Binder mutations against TsaE

The target is the tRNA threonylcarbamoyladenosine biosynthesis protein TsaE from an Acidobacteriota bacterium.

Target sequence: MRSACEFVTHNPAETHEVGRTLGKGLHGGEIVLLFGPLGAGKTVFVQGLAEGLGLRPEEVRSPAYTLINEHPGKVSLFHADLYRLSPESLVDLGLEEIYGDDQVVAVEWAERLEEAGWDLVDAVTVEIDCHPTEDETRMIMLNALVPQVS

Starting minibinder sequence: MRERIREIIERQYEAYRELFERADERERRRLFRRLRANALIDVMAFLVALGLDPVGFIDEFDEEMRRRFGVR

Predicted starting complex, target first:
Amino acid sequence: MRSACEFVTHNPAETHEVGRTLGKGLHGGEIVLLFGPLGAGKTVFVQGLAEGLGLRPEEVRSPAYTLINEHPGKVSLFHADLYRLSPESLVDLGLEEIYGDDQVVAVEWAERLEEAGWDLVDAVTVEIDCHPTEDETRMIMLNALVPQVS
Amino acid sequence: MRERIREIIERQYEAYRELFERADERERRRLFRRLRANALIDVMAFLVALGLDPVGFIDEFDEEMRRRFGVR
């Protein structure tokens, strides 16, 4: 069982707005996994997400050496970027330790989690693709899944 | 518009009904978060299909969730 929504955006401000719309609807306890190539707009989306949560989007930057940045608020945002992560380091990342009812975890380069065989069924996924010929156009797919009870 | 949002929420609840009835307290909280996320995305998809901007309806969605479930 799956819910999905697609957006077509034509500039970074529109991509930011999709993130803001999602963030406005999140109440804490969610994991948001972002997929897409370099330069697709994942960090711009997370800036929007932060704004929708009532945080300051201008403070959101791709994590560098820290791997995870915290943005505290009524609903806090933990922002992870897995681009530089080695496969051996995924086990030590501690994403499950920062899960909580009063926070959202946004993970850029979530492809690393799939490569490591992580179970992604409890997440909202955000896939951002670049239009093949229109430089600033993006296709953004939001998904949420329900795991089966056995 | 409010009635259509309610219908989407009810369809999601019906999809989870049996799982909720079998679940313990911890699993019910997890299932509710998923139900809410699915309902949110379905409402957004519905609004986009109508050519509307979903951001303007998130508060209405939240009100209907509170009405239906008595939560935040």

All structures and binding effects here are computed, not measured.

The first mutant changes the binder by N38->A and I58->V. N38 hydrogen-bonds to target S3, and I58 rests on target T21 and K24. Predicted affinity improves, and this becomes the working design. A38 keeps a backbone hydrogen bond to S3, suggesting that the asparagine side chain is dispensable, while V58 still touches K24.

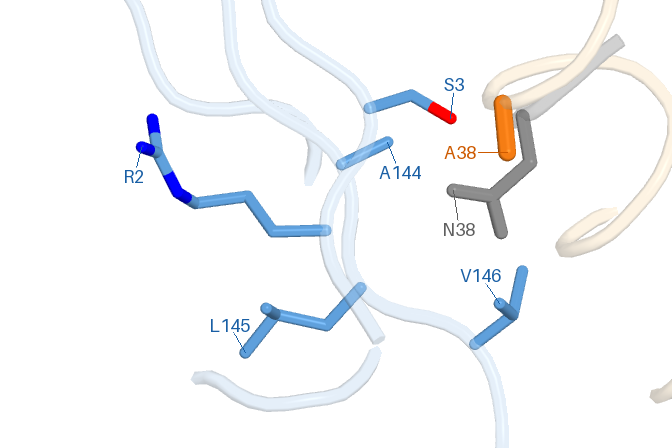
N38->A near target S3 and A144, with the old side chain gray, the new one orange and target residues blue. In every panel, a dashed line is a polar contact in that particular model; the text follows the consensus of the predictions, so the two can differ.

The next mutant combines L31->M with V58->I. L31 touches target P147, and V58 target K24. What the pair does to modelled binding is weaken it, so neither is kept. M31 has no steady contact, while I58 meets target K24 and G25. The lost proline contact or the extra bulk at 58 could be responsible.

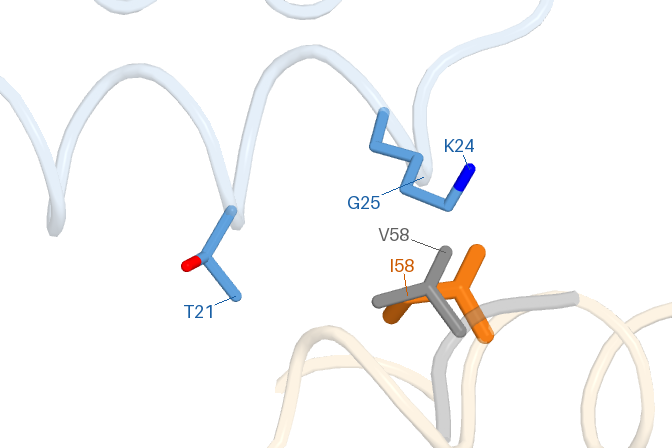
V58->I beside target T21, K24 and G25.

L19->E, V55->E, E64->L and R66->M come together. L19 touches target P147 and V55 target T21; the others have no steady partner. Engineered into the working design, they tighten predicted binding and are carried forward. E19 shifts to target V149. E55 retains T21 and adds a salt bridge to target R20 and a backbone hydrogen bond to target K24. Complementing this positive patch plausibly helps, though no mutation is tested alone.

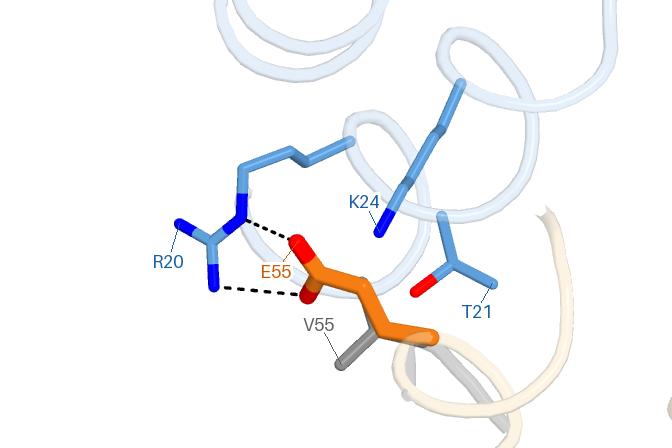
V55->E facing target R20, T21 and K24.

R33->L, R36->M and D42->E alter residues that form salt bridges with target D101 and E30 and a hydrogen bond with target S3, respectively. Computed affinity falls sharply, and the working design stands. L33 and M36 lie against target G29 and H27, and E42 only grazes S3. Neutral side chains cannot replace the salt bridges, a likely cost.

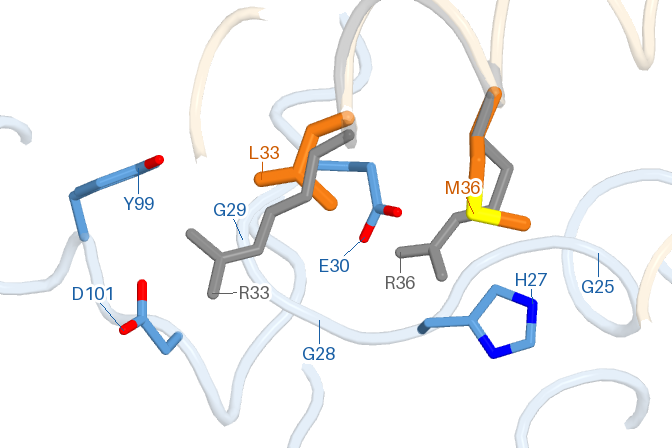
R33->L and R36->M near target H27, G29, E30 and D101.

Another mutant carries R33->N, R34->Y, E55->Q and D59->W. The old residues pair by charge with target D101, D122, R20 and K24, respectively. The expected effect is much weaker binding, and the set is dropped. Y34 hydrogen-bonds to the backbone of D122 and Q55 to target E17, R20 and T21, but N33 and W59 contribute little contact. The new hydrogen bonds apparently cannot repay the lost salt bridges.

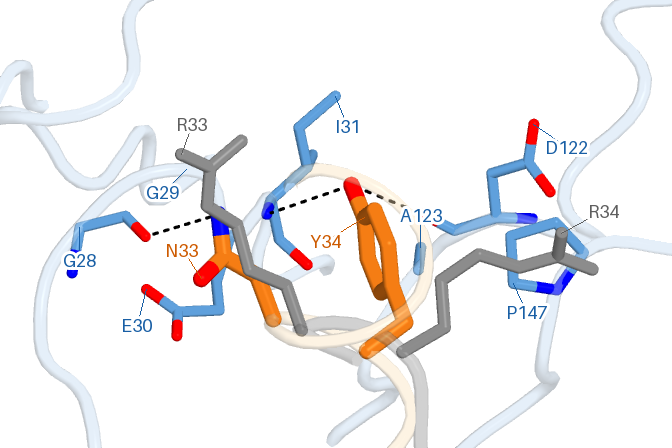
R34->Y and R33->N near target G29, D122 and P147.

Next come A15->E, I41->K, A45->H and E55->R. A15's backbone bonds to target Q148, I41 nestles against target S3 to C5 and L142 to A144, A45 touches target C5, and E55 pairs with target R20. Together they greatly loosen predicted binding and are discarded. No reliable pose emerges, so the new contacts are unknown. Charge at 41 and bulk at 45 may disrupt a close fit against the target's strands.

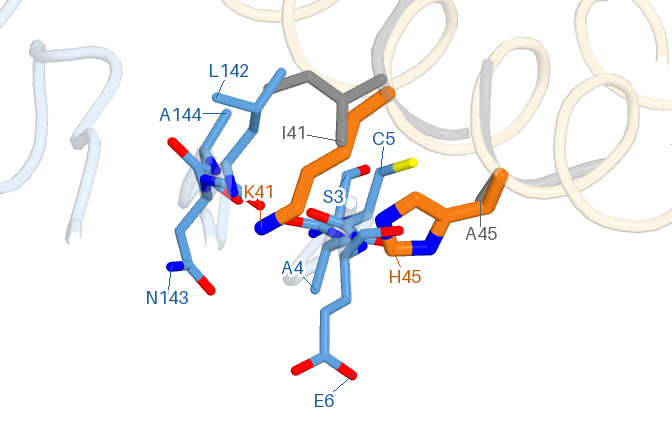
I41->K and A45->H laid onto the earlier pose, near target A4, C5 and L142.

Q12->F, R30->N, D42->S and M44->N follow. Q12 touches target M1, R30 pairs with target D122, D42 bonds to target S3, and M44 lies across target F7, T21 and L142. Predicted affinity drops steeply, leaving the working design unchanged. Again the binder cannot be placed confidently. Short, polar asparagine seems a poor match for methionine's largely hydrophobic site, but any of the mutations could contribute.

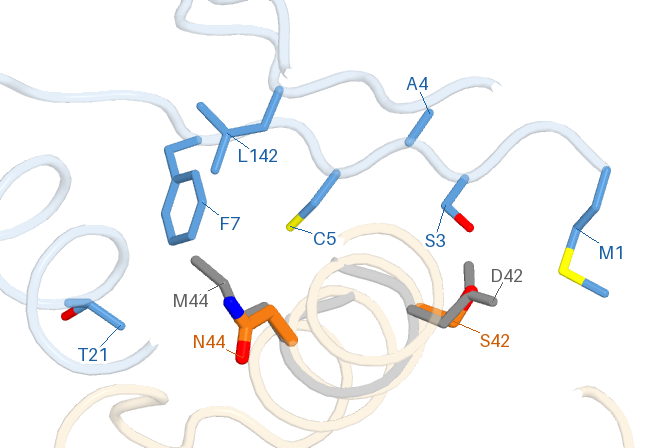
M44->N and D42->S laid onto the earlier pose, near target S3, F7, T21 and L142.

E19->H, R34->Y and E55->R replace residues contacting target V149, D122 and R20, respectively. What they do to computed binding is weaken it greatly, and none is kept. H19 still touches V149, and Y34 meets D122 without a salt bridge. R55 pairs with target E17 but sits near R20, where repulsion between positive charges probably offsets the gain.

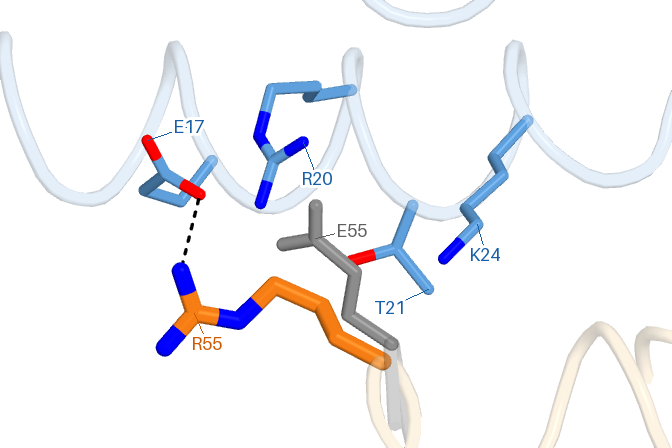
E55->R among target E17, R20, T21 and K24.

Q12->K and D42->Y change the partners of target M1 and S3. Built into the working design, they loosen modelled binding considerably and are set aside. K12 now hydrogen-bonds to S3, while Y42 merely leans on it, and binder Y16 loses its bonds to the target backbone. A large ring may fit poorly where aspartate supplies a compact polar contact.

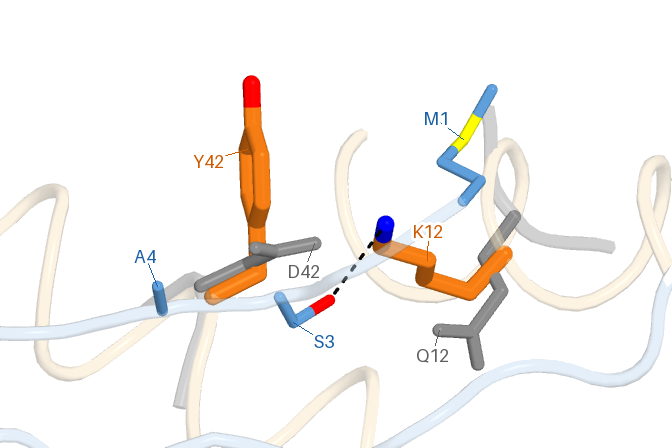
D42->Y and Q12->K near target M1, S3 and A4.

The next mutant has Y16->F, E55->Y and D62->S. Y16 hydrogen-bonds to the backbone of target M1 and V146, E55 pairs with target R20, and D62 bonds to target H27. Predicted affinity improves, making this the working design. F16 settles on target V146 and P147, and S62 keeps the H27 bond. Y55 lies along target R20, T21 and K24, hydrogen-bonding to both basic residues. Tyrosine plausibly suits this patch because its ring covers their long hydrocarbon stems while it remains able to make polar contacts.

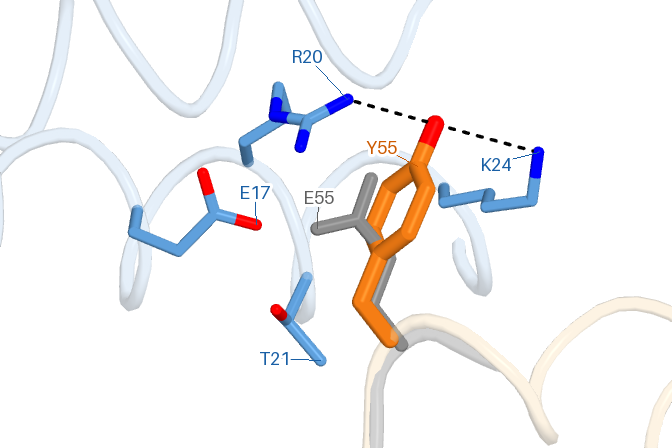
E55->Y beside target R20, T21 and K24.

A15->E, F16->Y and Y55->V are tried together. A15 only brushes the target, F16 touches target V146 and P147, and Y55 spans target R20, T21 and K24. The predicted effect is weaker binding, so the working design stays. E15 and Y16 both reach target V149, but V55 retains only T21. Reduced coverage of the target helix may outweigh the additions.

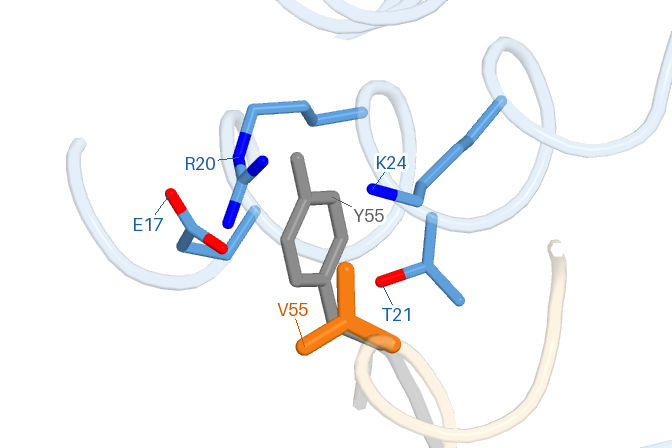
Y55->V beside target R20, T21 and K24.

E19->N accompanies R36->Y. E19 touches target P147, while R36 engages target H27, the backbone of G28 and the charge of E30. Introduced together, they markedly loosen computed binding and are dropped. N19 scarcely reaches the target. Y36 bonds to the backbone of target G25 and touches L26 and H27, but lacks the E30 salt bridge, which probably matters.

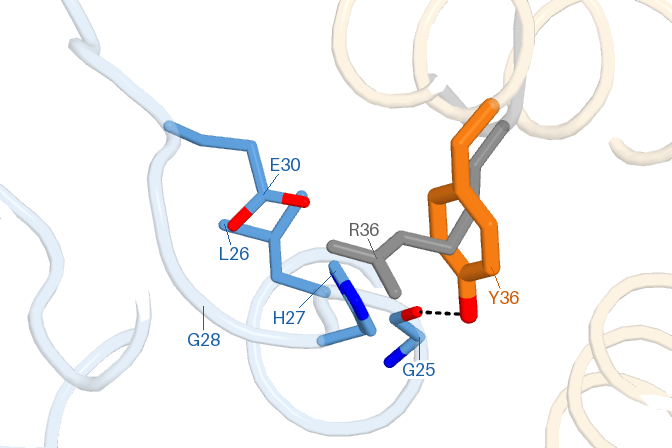
R36->Y near target G25, H27 and E30.

F16->N and Y55->R exchange the rings lying on target V146 and P147 and on target R20, T21 and K24. Expected affinity is far below that of the working design, which is retained. N16 hardly reaches its nonpolar neighbors. R55 pairs with target E17 and keeps T21 but gives up R20 and K24. Losing either ring's surface contact could explain the decline.

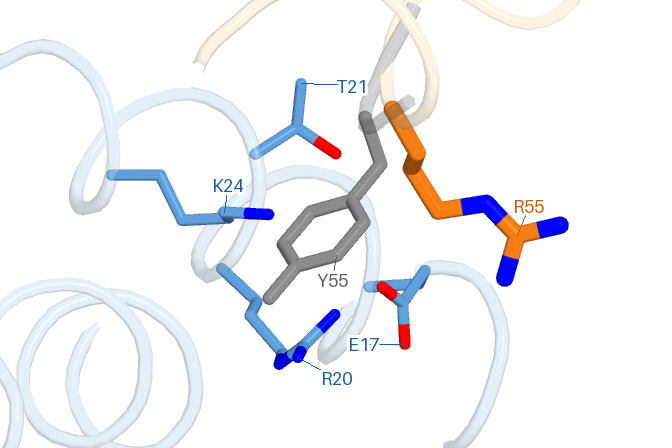
Y55->R among target E17, R20, T21 and K24.

Another mutant joins F16->Y, A37->L, I41->V and D59->Y. F16 touches target V146 and P147, A37 skims target V124, I41 sits on the target's strands, and D59 pairs with target K24. What they do to predicted binding is weaken it severely, and none is adopted. L37 reaches target E30 and V124, but Y16 loses P147, V41 loses target C5, L142 and N143, and Y59 has no steady partner. Thinner hydrophobic contact and the missing salt bridge are likely causes.

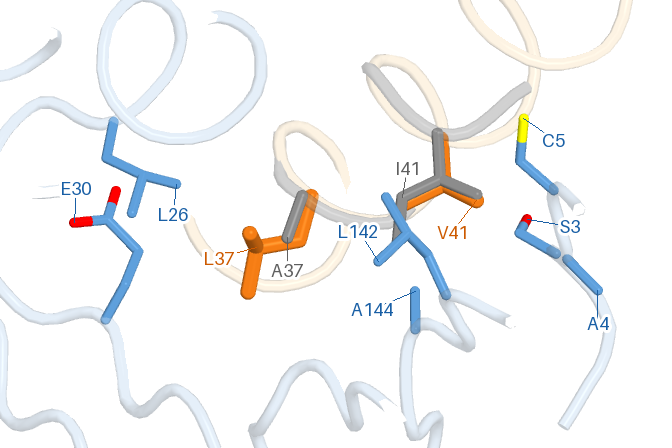
I41->V and A37->L near target C5, E30, L142 and A144.

A15->R, F16->Y, R30->N and V58->M come next. A15 makes marginal contact, F16 touches target V146 and P147, R30 pairs with target D122, and V58 meets target K24. Engineered into the working design, they loosen modelled binding and are not kept. R15 stays marginal and M58 adds target T21, while Y16 loses P147 and N30 loses D122. Those losses may account for the result.

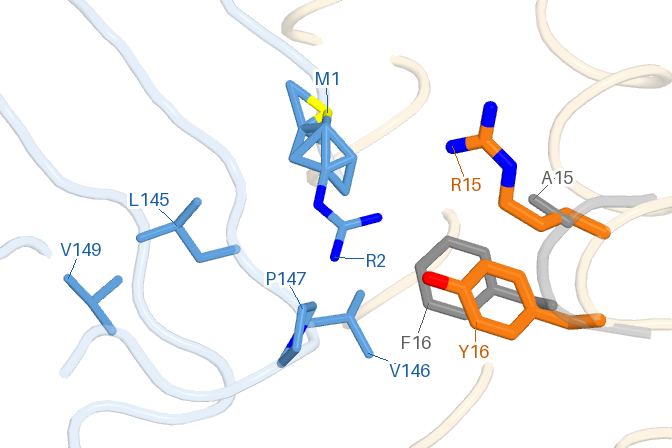
F16->Y and A15->R near target M1, V146 and P147.

R36->Y, L40->I and R72->E alter residues contacting target E30, G25 and H27, respectively. Predicted affinity diminishes greatly, and the working design stands. Y36 touches G25 and H27, I40 shifts to target T21, and E72 has no steady contact. Removing R72's positive charge from beside target K74 apparently does not compensate for losses that again include the E30 salt bridge.

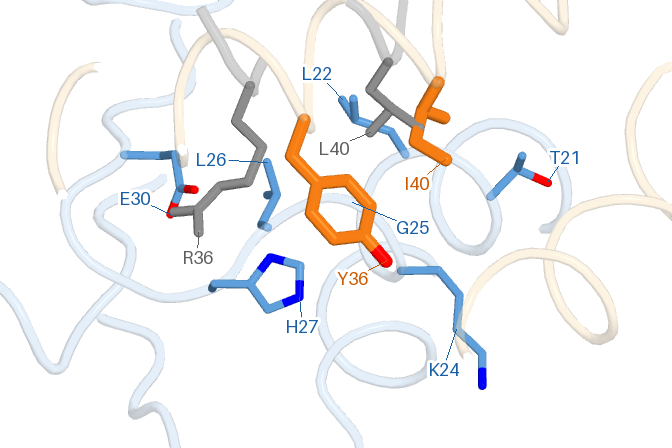
R36->Y and L40->I near target T21, G25, H27 and E30.

The best design overall carries Y16->F, L19->E, N38->A, V55->Y, I58->V, D62->S, E64->L and R66->M. It is predicted to bind far better than the starting design, with a confidently modelled interface. Positions 64 and 66 make no steady target contact, so the contacts do not explain any contribution from them.

Final sequence: MRERIREIIERQYEAFREEFERADERERRRLFRRLRAAALIDVMAFLVALGLDPYGFVDEFSELMMRRFGVR

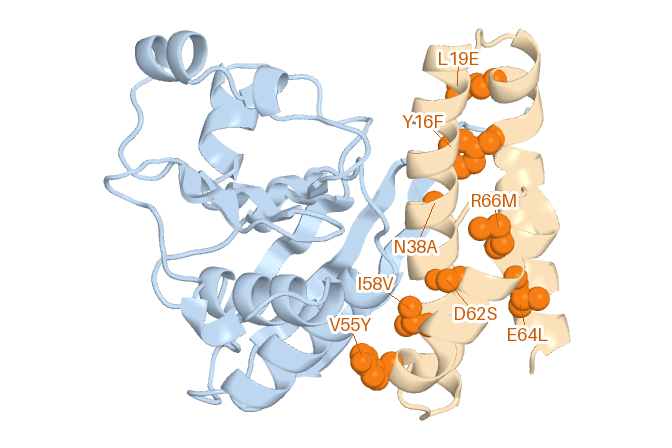
The final complex, with the target pale blue, the binder pale orange and side chains differing from the start as orange spheres.

The predictions favor a hydrophobic center of binder I41, M44, A45 and V48 against target C5, F7 and L142, with compact A38 and D42 bonding to target S3. Around it they favor matched charges: binder arginines at 30, 33 and 36 for target D122, D101 and E30, another at 34 beside D122, and aspartate at 59 for target K24. Phenylalanine at binder position 16 appears to suit target V146 and P147, and tyrosine at 55 suits target R20, T21 and K24.

They disfavor polar or charged residues in the center, a smaller side chain at 41, arginine at 55, and replacing the binder's R36, D42 or D59. Because every mutant combines mutations, these preferences are inferences, best supported where a pattern recurs.